The target is a DUF5666 domain-containing protein from Planctomycetota: MSDAPIITGPKSVGVLNKEDDGMVTLKVPGTDYQFKLVPKGETTSSNGEMISGIISAQAERVDVITAGGKFVEPVYGRPRRVQGMITGGDVAANVIIVNAGGAVVHAKLMDLQKAGDFMIGQNVSFDVKPGSTFELSK

The starting binder is a nanobody: QVQLQESGGGLVQPGGSLRLSCIASGRGLIVRFMGWFRQVPGKERTFVSGIDWKDDKTYYVNSVKGRFTISRDRAKNTVYLQMNSLKPEDTAVYYCAALVGEGGFWYWGQGTQVTVSS

Predicted complex (target, then binder):
């Protein structure tokens, strides 16, 4: 197994549509998710297409939980709450990567929390601030 | 856990056809989406085609529409990619990918080489 574990992939896959207000909607197949996100970088050529990319969010306090489902709330609209399993992170950027039931969220922690204090496999729950973004992978 | 096994790759001339297969196996297996990505050396994996297990909706990247057809056998948790009118640009390692289970995790196969060369 020379590749990253298949359960820890850092990207979300979905159908991207541009909205009139400058936002994008990402529909994640195999789920009910239809997220409204702020586009980051070039997204115009991918309208209506199945693509992969990175969902990024600014997390409020992240709590470690012992059990629970994996989800983003609401399933339609901007993400407001994320619950799921930590599958990766970037200590230098203070980011944890969370699998939330088919959607993978890169959550930037508040300065009072450090990504290095979390472990892969932990379940976490947190609210997110407005302005979660989506960036196409190159 | 979940394992994905690809097969059907090989060497073919331009204009030729290949059929890829991928079977998913594992305890308590509930497939939600299966499909294919491909990777050319030195580049990132990119989406090719996939199928939603619930409603059978199919997805294709623009460059393969009309040439590739995805299908599945629900009973065998198997996805197929019929690749027709192959072009040298389709040369890549093709990876099966699946979104599986209540955990909603993406799994990848080990890859199968497709080479389109005259």
């Amino acid at each position: 197994m020379s590749d990253a574990p298949i359960i820890t992939g850092p990207k979300s896959v979905g159908v991207l549509n541009k909205e009139d207000d400058g936002m994008v909607t990402l529909k994640v197949p195999g789920t009910d998710y239809q997220f409204k996100l702020v586009p980051k970088g070039e997204t115009t050529s991918s309208n209506g297409e199945m693509i992969s990319g990175i969902i990024s969010a600014q997390a409020e306090r992240v709590d470690v939980i012992t059990a629970g489902g994996k989800f983003v709330e609401p399933v339609y609209g901007r993400p407001r709450r994320v619950q799921g399993m930590i599958t990766g992170g970037d200590v230098a950027a203070n980011v944890i990567i969370v699998n939330a039931g088919g959607a993978v969220v890169h959550a930037k922690l508040m300065d009072l929390q450090k990504a290095g204090d979390f472990m892969i496999g932990q379940n976490v729950s947190f609210d997110v601030k407005p302005g979660s973004t989506f960036e196409l992978s190159k | 856990q979940v394992q994905l096994q690809e097969s059907g790759g090989g060497l073919v001339q331009p204009g030729g056809s290949l059929r890829l297969s991928c079977i998913a196996s594992g305890r308590g297996l509930i497939v939600r989406f299966m499909g294919w990505f491909r990777q050319v050396p030195g580049k990132e994996r990119t989406f090719v085609s996939g199928i939603d297990w619930k409603d059978d909706k199919t997805y294709y990247v623009n460059s393969v529409k009309g040439r590739f057809t995805i299908s599945r056998d629900r009973a065998k948790n198997t996805v197929y990619l019929q690749m027709n009118s192959l072009k040298p640009e389709d040369t890549a390692v093709y990876y099966c990918a699946a979104l599986v289970g209540e955990g909603g995790f993406w799994y990848w196969g080990q890859g199968t080489q497709v080479t389109v060369s005259s």

The site centers on two target loops, Pro29 to Tyr33 and Ala100 to Gly102. Around them the target offers nonpolar surface at Val13, Val15, Val28 and Met50, and charges at Lys11, Asp32, Glu49 and Lys70. Numbering is sequential along each chain and follows no antibody scheme. All structures and binding effects described here are computed, and none is measured.

The first design, G104K in CDR3, is predicted to bind worse than the start. The backbone of Gly104 hydrogen-bonds to target Asn99 and Gly102, whereas the lysine variant has no reliable pose. A long, charged side chain may fit poorly where the chains run so close.

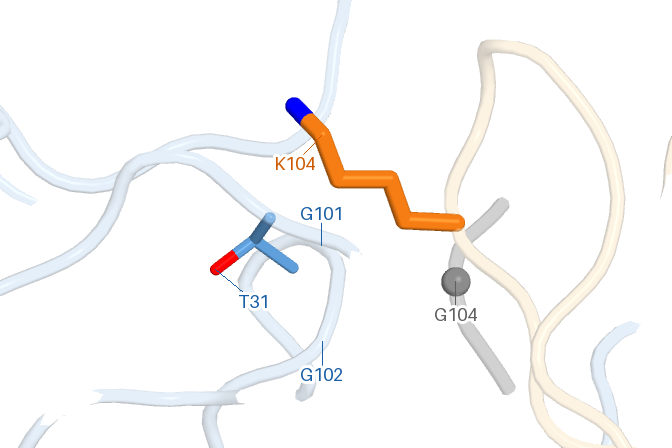
G104K is shown with the old side chain in gray, the new one in orange, and target Thr31, Gly101 and Gly102 in blue. The close-ups each come from a single predicted structure, whose polar contacts are dashed; the text follows the consensus of the predictions, so the two can differ.

L99Y, also in CDR3, is computed to be unfavorable. Leu99 rests against target Gly102, and with tyrosine the binder cannot be placed with confidence. A rigid ring may be awkward between the two target loops.

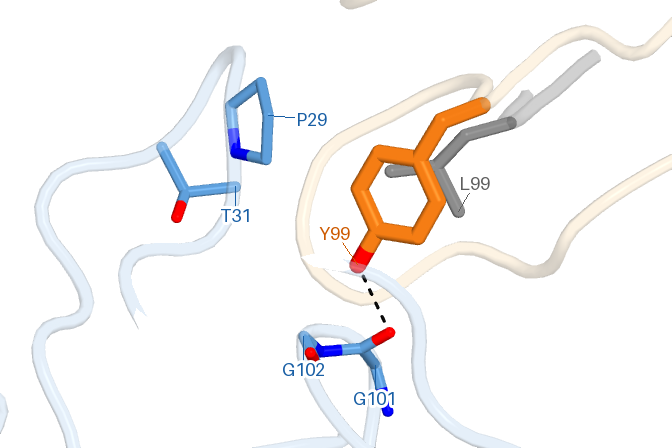
L99Y is shown with target Pro29, Thr31, Gly101 and Gly102.

Y107W, at the end of CDR3, leaves predicted binding about the same. Tyrosine lies against target Ile6 and tryptophan against Pro5, while binder Phe105 loses touch with target Asn99. The larger ring seems only to trade one nonpolar contact for another, so the start remains the working design.

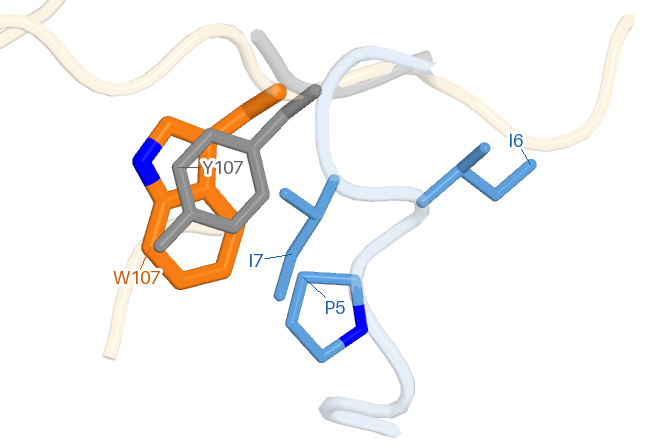
Y107W is shown with target Pro5, Ile6 and Ile7.

Pairing G103I with Y107L in CDR3 is computed to be neutral. Ile103 leans on target Lys70, which glycine only grazes, while Leu107 keeps little hold on target Ile6. Binder Lys54 gains a salt bridge to target Asp32, and binder Tyr59 loses target Pro29. Gains and losses may cancel, and neither mutation is kept.

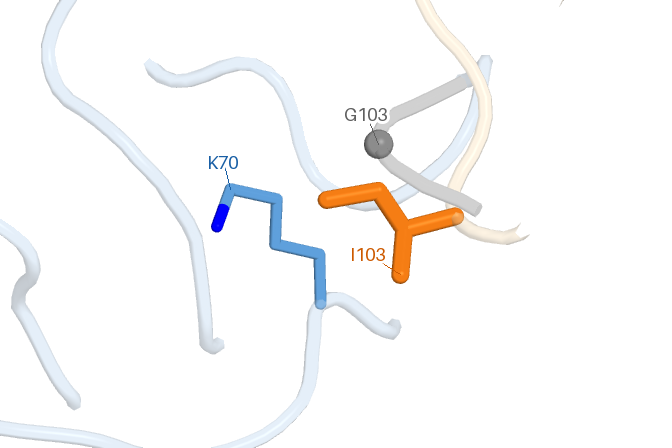
G103I is shown with target Lys70.

With F105E in CDR3, the nanobody is predicted to bind better. Phe105 lies against target Lys70, Met85 and Asn99. Glutamate gives up the latter two but stays against Lys70 and forms a salt bridge with it, suggesting that matching this charge is worth more than broad coverage by a ring. This becomes the working design.

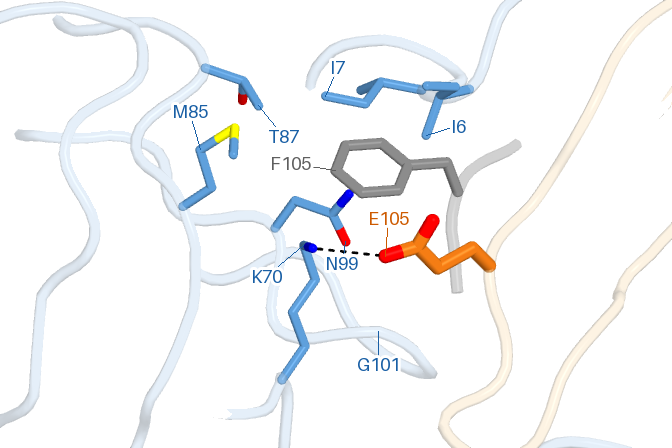
F105E is shown with target residues including Lys70, Met85 and Asn99.

E105W is predicted to bind worse than the new working design. Tryptophan recovers the contacts with target Met85 and Asn99 but cannot form the Lys70 salt bridge. Elsewhere, binder Leu99 reaches target Gly30, and binder Asn62 loses its hydrogen bond to target Glu49. With both aromatics trailing glutamate, charge pairing is the likely advantage, and Glu105 stays.

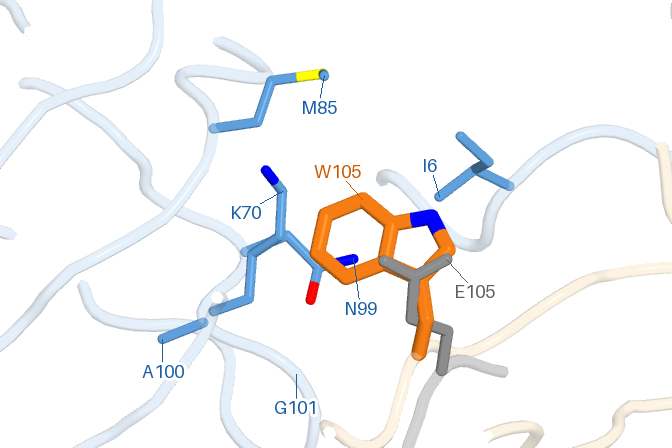
E105W is shown with target residues including Lys70, Met85 and Asn99.

The CDR3 combination of L99F and G103E is computed to be unfavorable. Phe99 meets target Thr31 and Gly101, where leucine only brushes Val28, Pro29 and Thr31. Glu103 forms a salt bridge to target Lys70, but binder Glu105 no longer lies against that lysine, and binder positions 103 and 104 lose their backbone hydrogen bonds to target Gly102. Those losses may outweigh the new contacts, though neither mutation can be blamed alone.

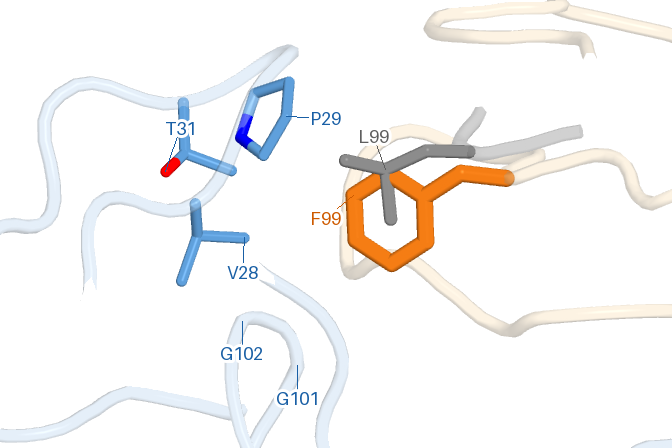
L99F is shown with target Val28, Pro29, Thr31, Gly101 and Gly102.

D52W in CDR2 is predicted to bind far worse. Asp52 hydrogen-bonds to the backbone of target Gly30, and no dependable pose emerges with tryptophan. The bulky ring probably both removes that bond and crowds the loop.

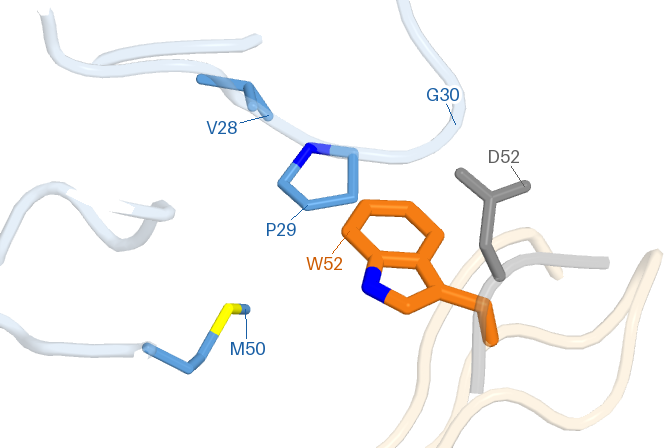
D52W is shown with target Val28, Pro29, Gly30 and Met50.

Together, D52L and L99Y are computed to be strongly unfavorable. A leucine side chain cannot replace the hydrogen bond from Asp52 to target Gly30, and Tyr99 already fares poorly in the starting background. With no trustworthy pose, their shares remain unclear. The working design still carries only F105E.

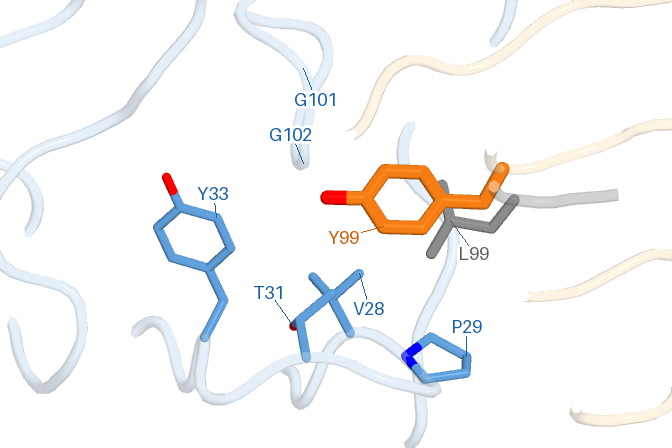
L99Y is shown with target residues including Val28, Pro29, Thr31 and Tyr33.

The CDR3 mutation G103A is computed to be favorable and is kept. Glycine and alanine make the same backbone hydrogen bond to target Gly102, so the contacts do not explain the gain. One possibility is that the methyl group limits the loop's flexibility and steadies its bound shape.

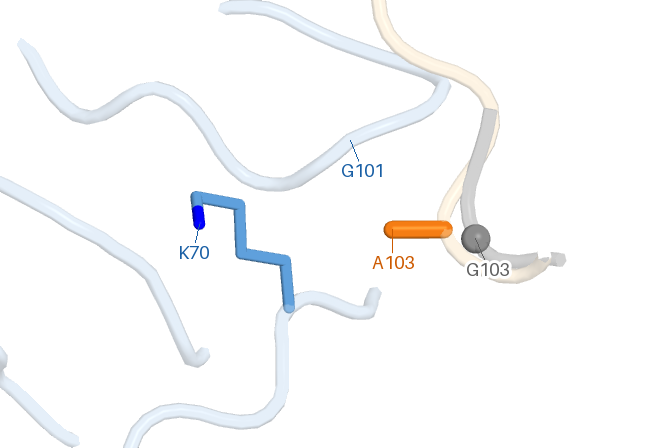
G103A is shown with target Lys70 and Gly101.

At the same position, A103D is predicted to bind far worse. Aspartate forms a salt bridge with target Lys70, but the backbone bond to target Gly102 disappears and the binder shifts, with its Leu99 now against target Gly30. As with Glu103, an acid here may draw the loop toward a lysine that Glu105 already serves. Ala103 stays.

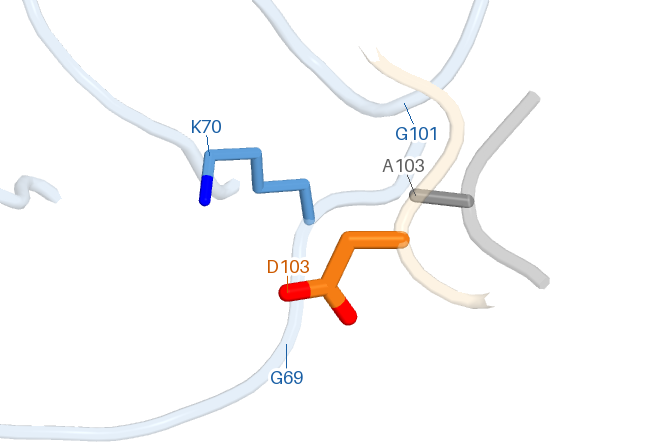
A103D is shown with target Gly69, Lys70 and Gly101.

A design combining D52E in CDR2 with G104S in CDR3 is predicted to bind better. Glu52 lies along target Pro29 and Gly30 in place of aspartate's hydrogen bond, and Ser104 preserves the backbone bond to target Gly102. Binder Tyr59 also gains contact with target Met50, and binder Leu99 with target Val28. These modest extensions may give a closer fit, but their effects cannot be separated. Both enter the working design.

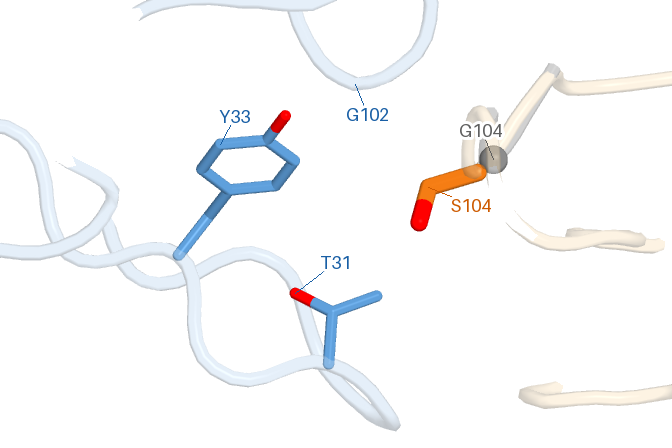
G104S is shown with target Thr31, Tyr33 and Gly102.

Y107G makes little difference to predicted binding and is not carried forward. Removing the ring gives up target Ala4 and most of the contact with Ile6. Binder Trp108 gains a hydrogen bond to the backbone of target Ile7, while binder Arg32 loses one to target Gly30. Along with the tryptophan and leucine variants, this suggests that position 107 is permissive.

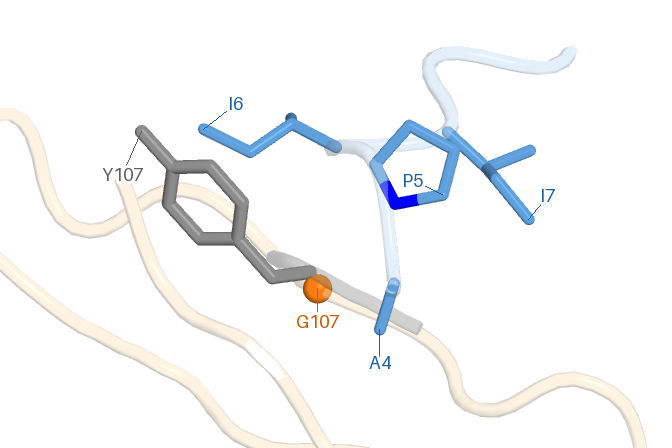
Y107G is shown with target Ala4, Pro5, Ile6 and Ile7.

With L99R in CDR3, the design is predicted to bind far better. Leucine touches target Val28, whereas arginine runs along Gly30 and Thr31 and hydrogen-bonds to the backbones of Pro29 and Gly101. Its flexible stem and hydrogen-donating tip appear well suited to linking exposed carbonyls on both target loops.

The pose also shifts. Binder Arg32 exchanges its hydrogen bond to target Gly30 for a salt bridge with Asp32, and binder Phe33 and Phe37 reach target Gly30 and Pro10, respectively. Binder Ala103 and Ser104 lose their backbone-to-backbone bonds to target Gly102, which seem dispensable in this arrangement. Arg99 joins the working design.

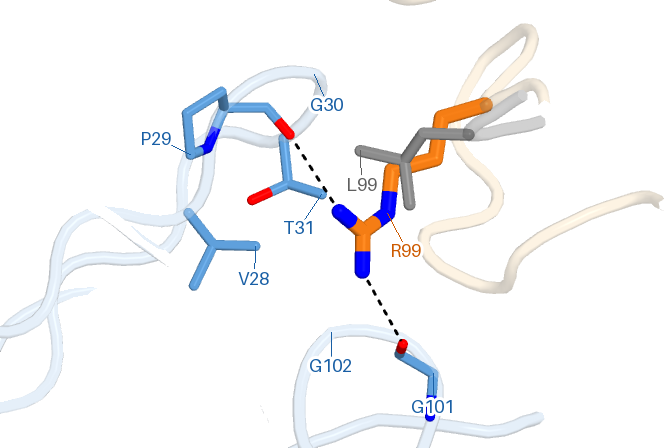
L99R is shown with target Val28, Pro29, Gly30, Thr31, Gly101 and Gly102.

R32Y in CDR1 with Y59F in CDR2 is computed to be unfavorable. Tyr32 stays against target Gly30 but forfeits the salt bridge to Asp32, while Phe59 retains tyrosine's contacts with target Val15, Pro29 and Met50. At target Glu49, contacts from binder Asn62 replace a salt bridge from binder Lys65. Binder Ser104 loses contact with target Tyr33 and Gly101, and binder Glu105 picks up the latter. The lost charge pairs are a plausible cause, but neither mutation is tested alone, and both are dropped.

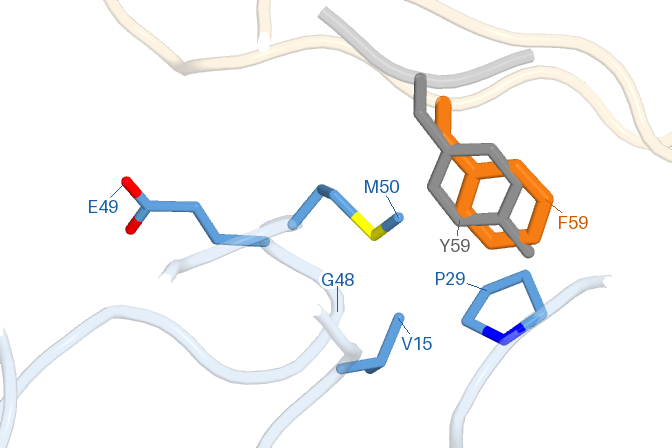
Y59F is shown with target Val15, Pro29, Gly48, Glu49 and Met50.

F33V in CDR1 is predicted to bind worse. Phe33 spans target Pro29, Gly30 and Met50, while valine reaches only Gly30. It is probably too short to cover this nonpolar patch, so phenylalanine stays.

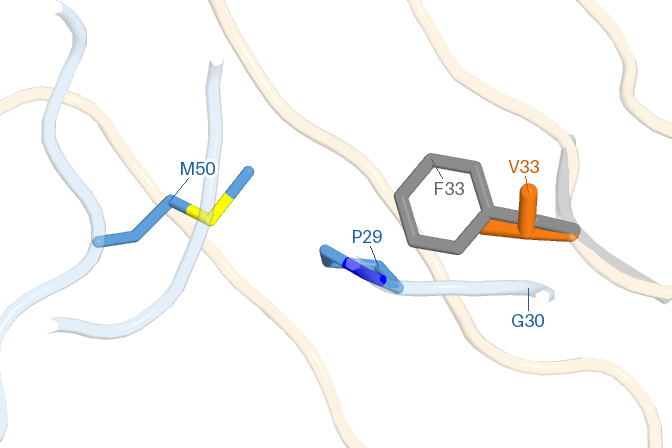
F33V is shown with target Pro29, Gly30 and Met50.

The best design carries D52E, L99R, G103A, G104S and F105E, and is predicted to bind far better than the start, with a confidently modelled interface: QVQLQESGGGLVQPGGSLRLSCIASGRGLIVRFMGWFRQVPGKERTFVSGIEWKDDKTYYVNSVKGRFTISRDRAKNTVYLQMNSLKPEDTAVYYCAARVGEASEWYWGQGTQVTVSS

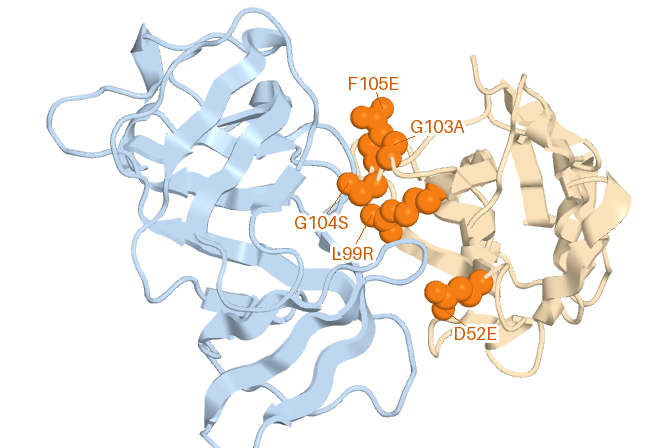
The whole final complex is shown with the target in pale blue, the binder in pale orange, and side chains that differ from the start as orange spheres.

For this target, the predictions favor a binder that engages the backbone of both central loops and pairs with the surrounding charges. The clearest preferences are arginine at binder position 99, linking target Pro29 and Gly101, and glutamate at 105, facing target Lys70. Small residues suit the CDR3 turn, with alanine at 103 and serine at 104. The serine is supported only jointly with Glu52, which hydrogen-bonds to the backbone of target Gly30 in the final model.

The nonpolar patch around target Pro29 and Met50 appears to want aromatic cover, supplied by binder Phe33, Phe47 and Tyr59, although only Phe33 is tested alone. Binder Arg32, Glu44 and Lys65 form modelled salt bridges with target Asp32, Lys11 and Glu49, respectively, and look worth preserving. Position 107 tolerates a wide range of sizes.

The predictions disfavor aromatics at binder positions 99 and 105, large nonpolar residues at 52, lysine at 104 and valine at 33. They also disfavor an acid at 103, even though it makes a salt bridge, so a new contact has to be weighed against whatever it displaces.